Minibinder variants against RsgA

The target is the CP-type G domain of the small ribosomal subunit biogenesis GTPase RsgA from Prochlorococcus marinus.

Target sequence: KNLITRPPVANVTDVIIVVSLLDPSFDLNQVSRFLMKAEETGLKVTIVLTKRDLIDEKILEKYDKKLQTWGYQPIPISIVNGEGIQKLSARLKSMKLGVLCGPSGVGKSSLINYLLPKISIPIGKLSKKLKRGRHTTRHVELFSIYSDSFIADTPGFNKP

Starting binder: DLEEEKQILFYIITGYFFDYLMLAIEYIQTALQLEAVGDSKELEARIEELQAEMDAVQAKYFKVEARYEEVKRKIAAQ

The predicted pose of the binder on its target:
């Protein structure tokens, strides 16, 4: 029963990289260098672009076209007006085990607090065997999204 | 010059970010293995090592990130 609520395979399959379209501002040259490093992980990379509501469509189209030229299909979202959330939810549900990460300030915590309670059940600690006061989400928290899809959050860059 | 320093710092930040990510991936996989096995002092010890390594990389990341932001402010002031 406990094994049913956890991933049947321990391997991470996807990396979900959260970056913001504004504040911090989106620098295509820096993002391209960042993504080249992400590809070295060998995992399937999904890019989420937060704060969509703060830029106009022409600017978004420019960034979207550039990322598509590099072979990505980014998902622009706004938790303020709900844009892109259904598409992101569908993408998360298709992953066996995805790791959600992003630099400080990109809105990852806000996205997690907005979205995951609606589509997932927190599993809490990765293992109950680690109950020595370290269970307070120092580095990783696991979520179950429907029966066979899991997302791990990495709050280590969100500053304690 | 400041622009060159900015580029170098961003490269270093990106390196630490992905060092942390790879450690986090191993941490996730090891913790899930521990839950599946139920009791393993070897896996528990590896998890503690990973937590310490993640703490160390995180500290380095934030130190370099602070310098990077300072350099960006200096460039913007020119």
């Amino acid at each position: 029963k406990n094994l049913i609520t956890r991933p049947p395979v321990a391997n991470v399959t996807d990396v979900i990289i959260v970056v913001s379209l504004l504040d911090p501002s989106f620098d295509l040259n820096q993002v391209s260098r960042f993504l080249m490093k992400a590809e070295e992980t060998g995992l399937k990379v999904t890019i989420v672009l937060t704060k969509r509501d703060l830029i106009d469509e022409k600017i978004l189209e420019k960034y979207d076209k550039k990322l598509q030229t590099w072979g990505y299909q980014p998902i622009p979202i706004s938790i303020v007006n709900g844009e892109g959330i259904q598409k992101l939810s569908a993408r998360l549900k298709s992953m066996k085990l995805g790791v959600l990460c992003g630099p400080s300030g990109v809105g990852k915590s806000s996205l997690i607090n907005y979205l995951l309670p609606k589509i997932s059940i927190p599993i809490g600690k990765l293992s109950k065997k680690l109950k020595r006061g370290r269970h307070t989400t120092r580095h990783v928290e696991l979520f179950s999204i429907y029966s066979d899809s899991f997302i791990a959050d990495t709050p280590g860059f969100n500053k304690p | 010059d400041l622009e060159e320093e900015k580029q170098i710092l961003f490269y270093i930040i990106t390196g630490y970010f992905f060092d942390y990510l790879m450690l986090a991936i191993e941490y996730i996989q090891t913790a899930l293995q521990l839950e599946a096995v139920g009791d393993s002092k070897e896996l528990e010890a590896r998890i503690e090592e990973l937590q310490a390594e993640m703490d160390a990389v995180q500290a380095k990341y934030f130190k370099v990130e602070a310098r990077y932001e300072e350099v960006k402010r200096k460039i913007a002031a020119q």

Every structure and effect reported here comes from a computed prediction of the interface, not from measurement.

1. For Y68->R, predicted binding to the target is lower. In helix 2 of the binder, Y68 hydrogen bonds to target Q30, which the arginine only grazes. Losing that bond may explain the drop. The starting design remains the parent, the best design so far.

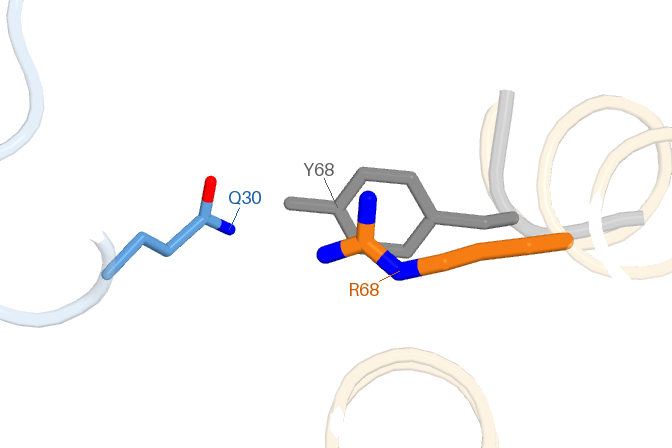
Y68->R beside target Q30, with the old side chain in gray, the new one in orange and the target in blue. These views use one predicted model apiece and draw its polar contacts as dashes; some don't hold up in repeat predictions, and the text doesn't count them.

2. Candidate Q33->I/F62->Y is modelled as a binder equivalent to the parent. Position 33 in helix 1 goes from no stable contact to brushing target V9. In helix 2, Y62 still rests on target F157 and trades contact with target K159 for a hydrogen bond to the F157 backbone. Neither mutation is kept.

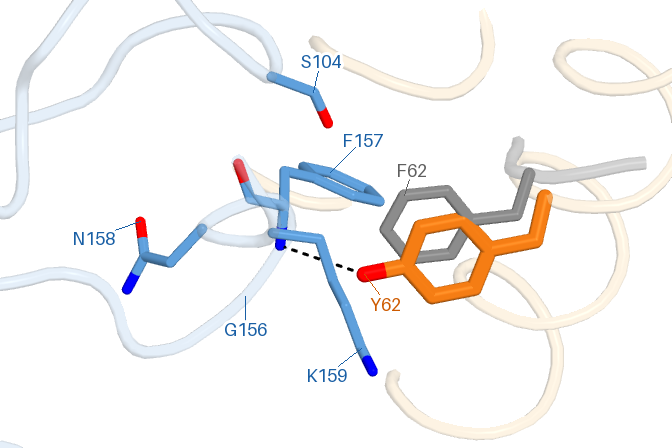
F62->Y with target G156, F157, N158 and K159.

3. F17->E/L21->M, compared with the parent, is predicted to preserve affinity. In helix 1, F17 lies against target F34, C101, G102 and F157. In a shifted pose, E17 keeps both aromatic neighbours and hydrogen bonds to target Q30, while M21 reaches beyond target C101 to F34 and K37. These gains may offset the lost ring. The parent stays.

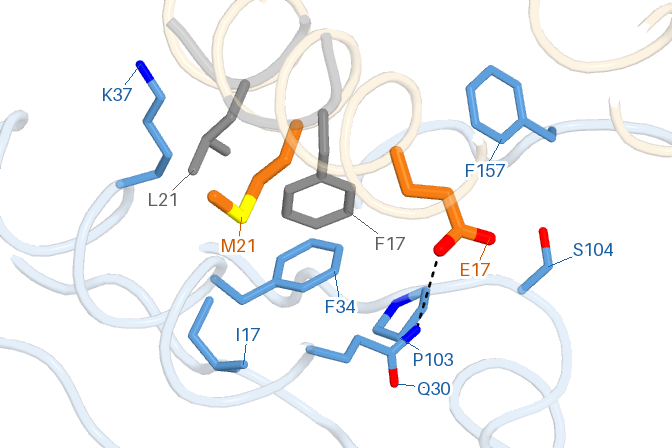
F17->E/L21->M among target Q30, F34, K37, P103 and F157.

4. For Y11->D/L21->M, predicted binding is probably lower. Y11 in helix 1 has no stable partner, whereas D11 forms a salt bridge with target R33. M21, like the leucine, contacts only target C101. The pose moves and binder F17 leaves that cysteine, so losses elsewhere may outweigh the new charge pair. The candidate is set aside.

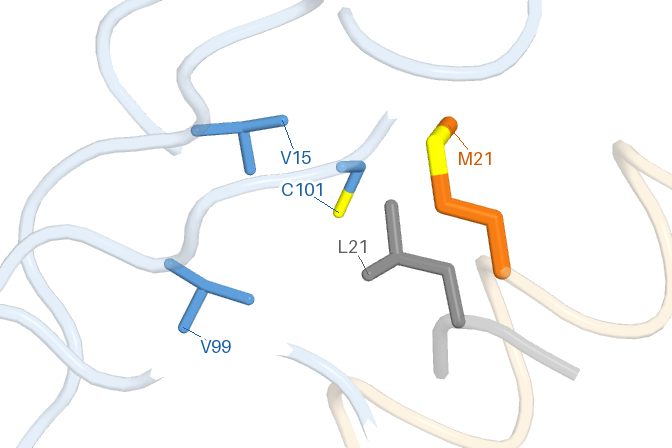
L21->M near target V15, V99 and C101.

5. Candidate F17->E/A31->E/Q51->K is modelled as a severely compromised binder and is dropped. The pose shifts, and E17 sits by target F34 and F157 without the bond to target Q30 seen in candidate 3. E31 newly meets target L126 and S127, and position 51 in helix 2 swaps a hydrogen bond with target R134 for one to the target K128 backbone. An unpaired charge among aromatic rings could be costly, but no mutation is isolated.

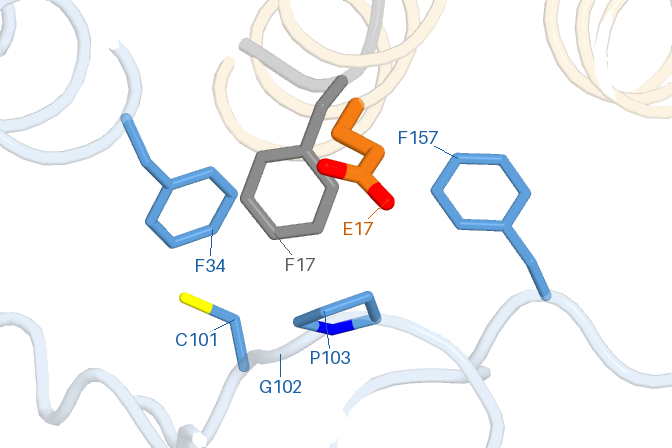
F17->E with target F34, C101, P103 and F157.

6. F10->Y is predicted to reduce affinity relative to the parent. In helix 1, F10 leans on target Q30, and tyrosine adds a bond to that residue's backbone and contact with target R33. However, binder T14 and F18 both lose target F34, suggesting that the polar gain costs nonpolar packing. F10 stays.

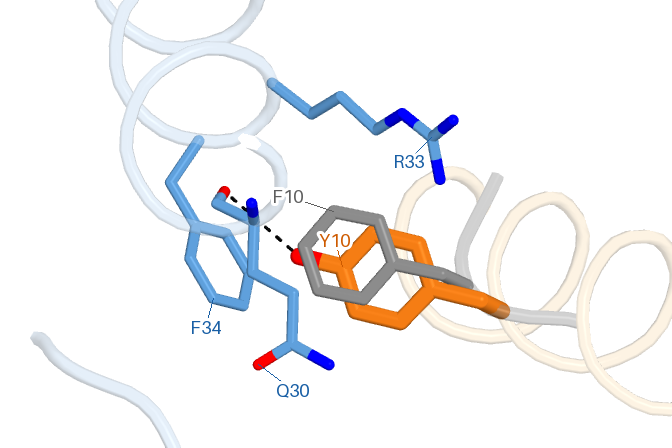
F10->Y beside target Q30, R33 and F34.

7. For F17->Q/Q51->N, predicted binding is far lower. As the binder repositions, Q17 keeps target F157 but exchanges target F34, C101 and G102 for P103 and S104. The shorter N51 bonds to target R138 in place of R134. As in candidate 5, positions 17 and 51 change together, so their effects cannot be separated. The parent is unchanged.

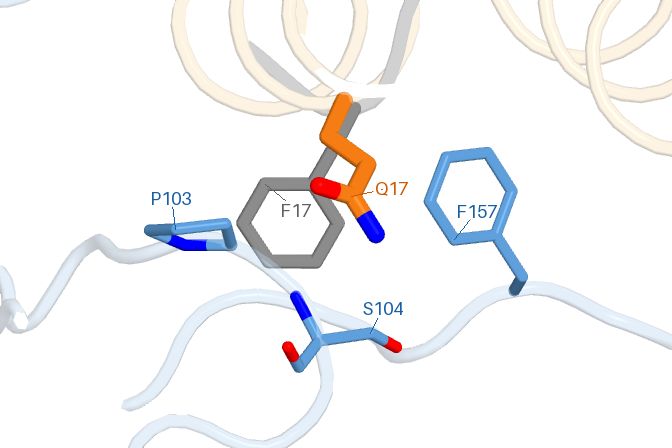
F17->Q with target P103, S104 and F157, the old binder overlaid on the new pose.

8. Candidate F18->I/L21->M/Y61->F is modelled as an improved binder. In a shifted pose, I18 in helix 1 retains target F34 and K37 and trades A38 for R33. M21 adds target F34 to its contact with C101, and F61 in helix 2 stays against target F157. A smaller residue at 18 beside a flexible methionine may fit better around target F34, though the gain belongs to the set. This becomes the parent.

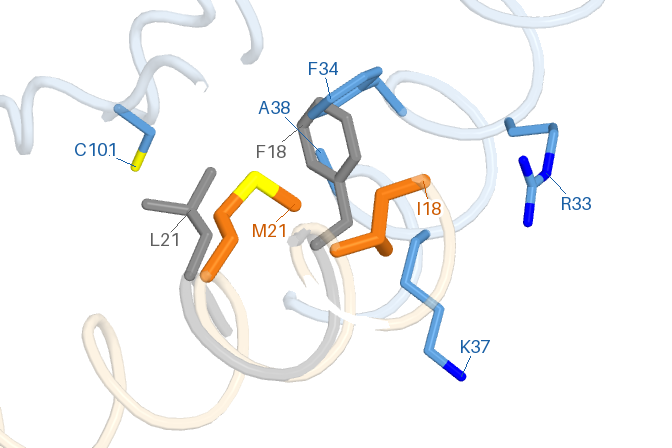
F18->I/L21->M with target R33, F34, K37 and C101, the old binder overlaid on the new pose.

9. Y11->D/I28->V/Q51->K, compared with the new parent, is predicted to preserve affinity. D11 keeps a backbone hydrogen bond with target R33 but loses the ring's packing there. V28 in helix 1 holds target V99, V140 and T154 but no longer reaches A152. K51 moves from target T137 and R138 to L130, R132 and H135. The set is not adopted.

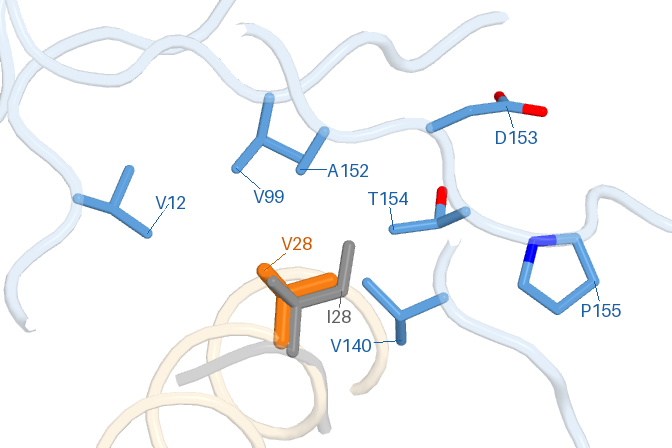
I28->V among target V99, V140, A152 and T154.

10. For Y11->D/Q51->K, predicted binding is slightly higher. D11 again retains only the backbone bond with target R33. K51 leaves target T137 and R138, lies against target H135 and bonds to the backbone of target L130 and R132, whose carbonyls would suit a lysine amine. Candidate 9 differs only by valine at 28, so isoleucine appears marginally preferable there. Both mutations enter the parent.

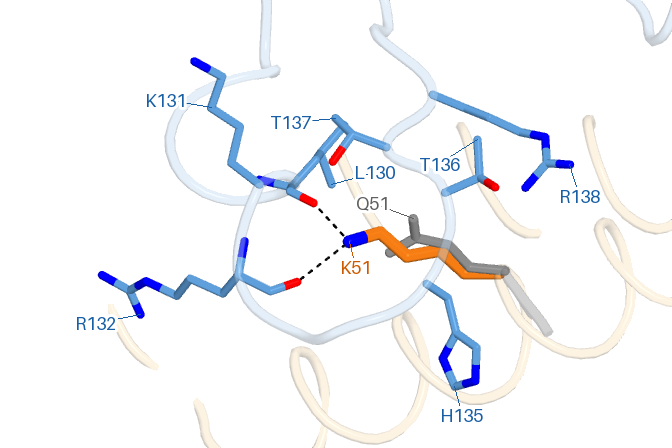
Q51->K with target L130, R132, H135, T137 and R138.

11. Candidate Y16->L is modelled as equivalent to the parent. Y16 in helix 1 only skims target F157, and leucine finds no lasting partner. The position seems peripheral, even though the pose shifts. Y16 is retained.

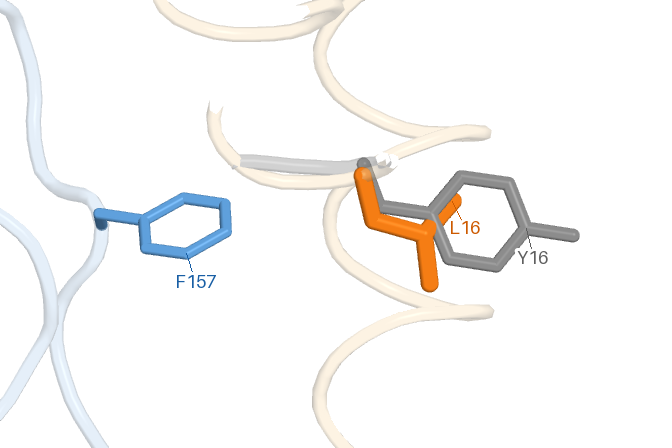
Y16->L near target F157.

12. I28->M is predicted to reduce affinity sharply against the parent. Methionine keeps the isoleucine's contacts with target V99, V140, A152 and T154 and adds D153. Elsewhere, binder F10 loses target Q30, and binder F17 loses target S104 and F157. The longer side chain may fit this strand surface poorly and disturb packing along helix 1. I28 stays.

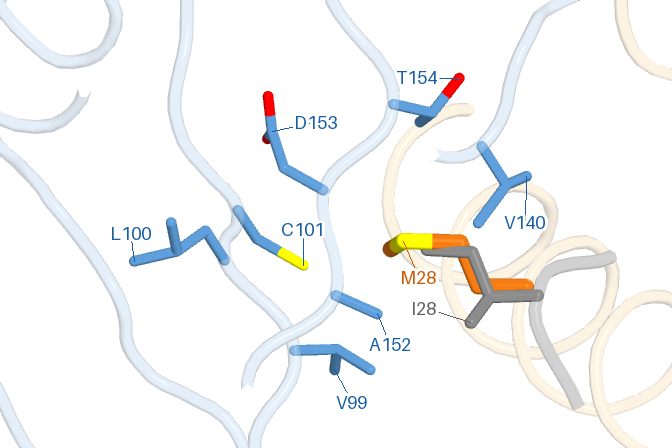
I28->M among target V99, V140, A152, D153 and T154.

13. For F61->I, predicted binding is higher. The phenyl ring rests on target F157, which isoleucine hardly reaches. On either side in helix 2, however, binder Q58 gains packing against target G156 and binder E65 gains a hydrogen bond to target S104. Less bulk may let the helix settle more favorably. This candidate becomes the parent.

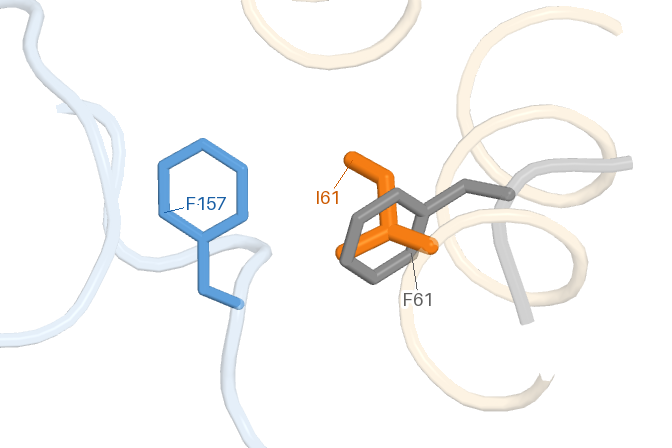
F61->I beside target F157.

14. Candidate E65->S is modelled as a much weaker binder. E65 hydrogen bonds to target S104, whereas serine makes no stable contact, and binder F17 also loses that target residue. Serine is probably too short to span the gap to this loop. E65 is kept.

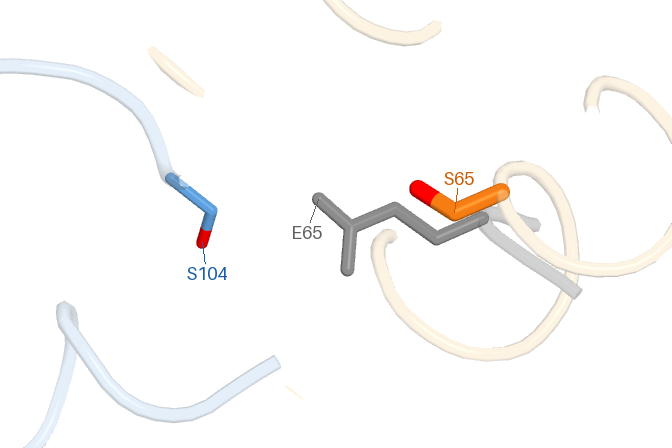
E65->S near target S104.

15. E49->Y, compared with the parent, is predicted to leave affinity about the same. Neither side chain at this helix 2 position engages the target consistently, which fits a neutral result. The mutation is not carried forward.

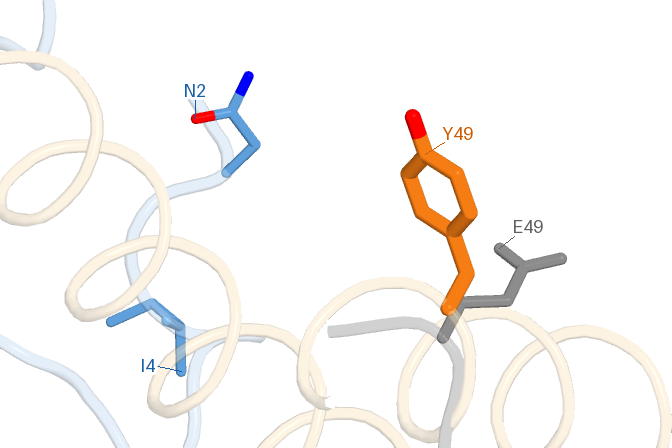
E49->Y with target N2 and I4.

The best design overall is candidate 13, which carries Y11->D/F18->I/L21->M/Q51->K/Y61->I relative to the start. It is predicted to bind far better than the starting design, and its interface is modelled with confidence.

Final binder: DLEEEKQILFDIITGYFIDYMMLAIEYIQTALQLEAVGDSKELEARIEELKAEMDAVQAKIFKVEARYEEVKRKIAAQ

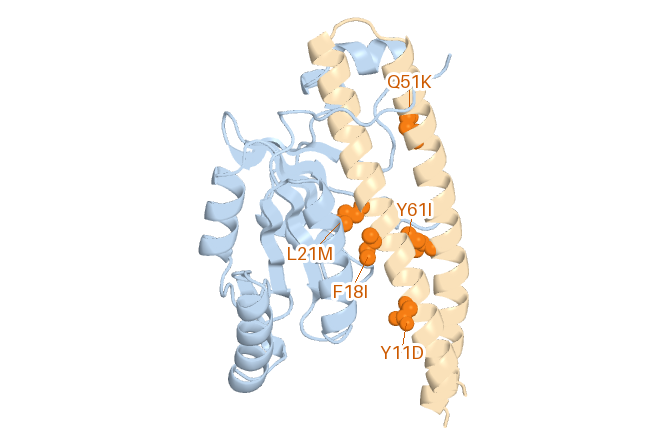
The final complex, with the target in pale blue, the binder in pale orange and side chains that differ from the start as orange spheres.

The predictions favor a largely nonpolar face on binder helix 1. F17, I18 and M21 gather around target F34, while I25 and I28 cover the target's valine patch of V12, V15, V99 and V140. Position 28 does best with isoleucine, nearly as well with valine and badly with methionine. Phenylalanine is preferred over tyrosine at 10. It is also the safer choice at 17, where a polar replacement holds level only alongside M21.

Along helix 2, the predictions favor polar side chains long enough to reach the target's loops: E65 to target S104, Q58 to the target G156 backbone, and D55 and E48 to target R138 and R134, respectively. Of these, only E65 is tested by mutation. Isoleucine is favored over phenylalanine at 61, and D11 with K51 gives a small joint gain. The changes to avoid are shortening E65 to serine, placing arginine at 68, and adding polar contacts at the expense of packing around target F34 and C101.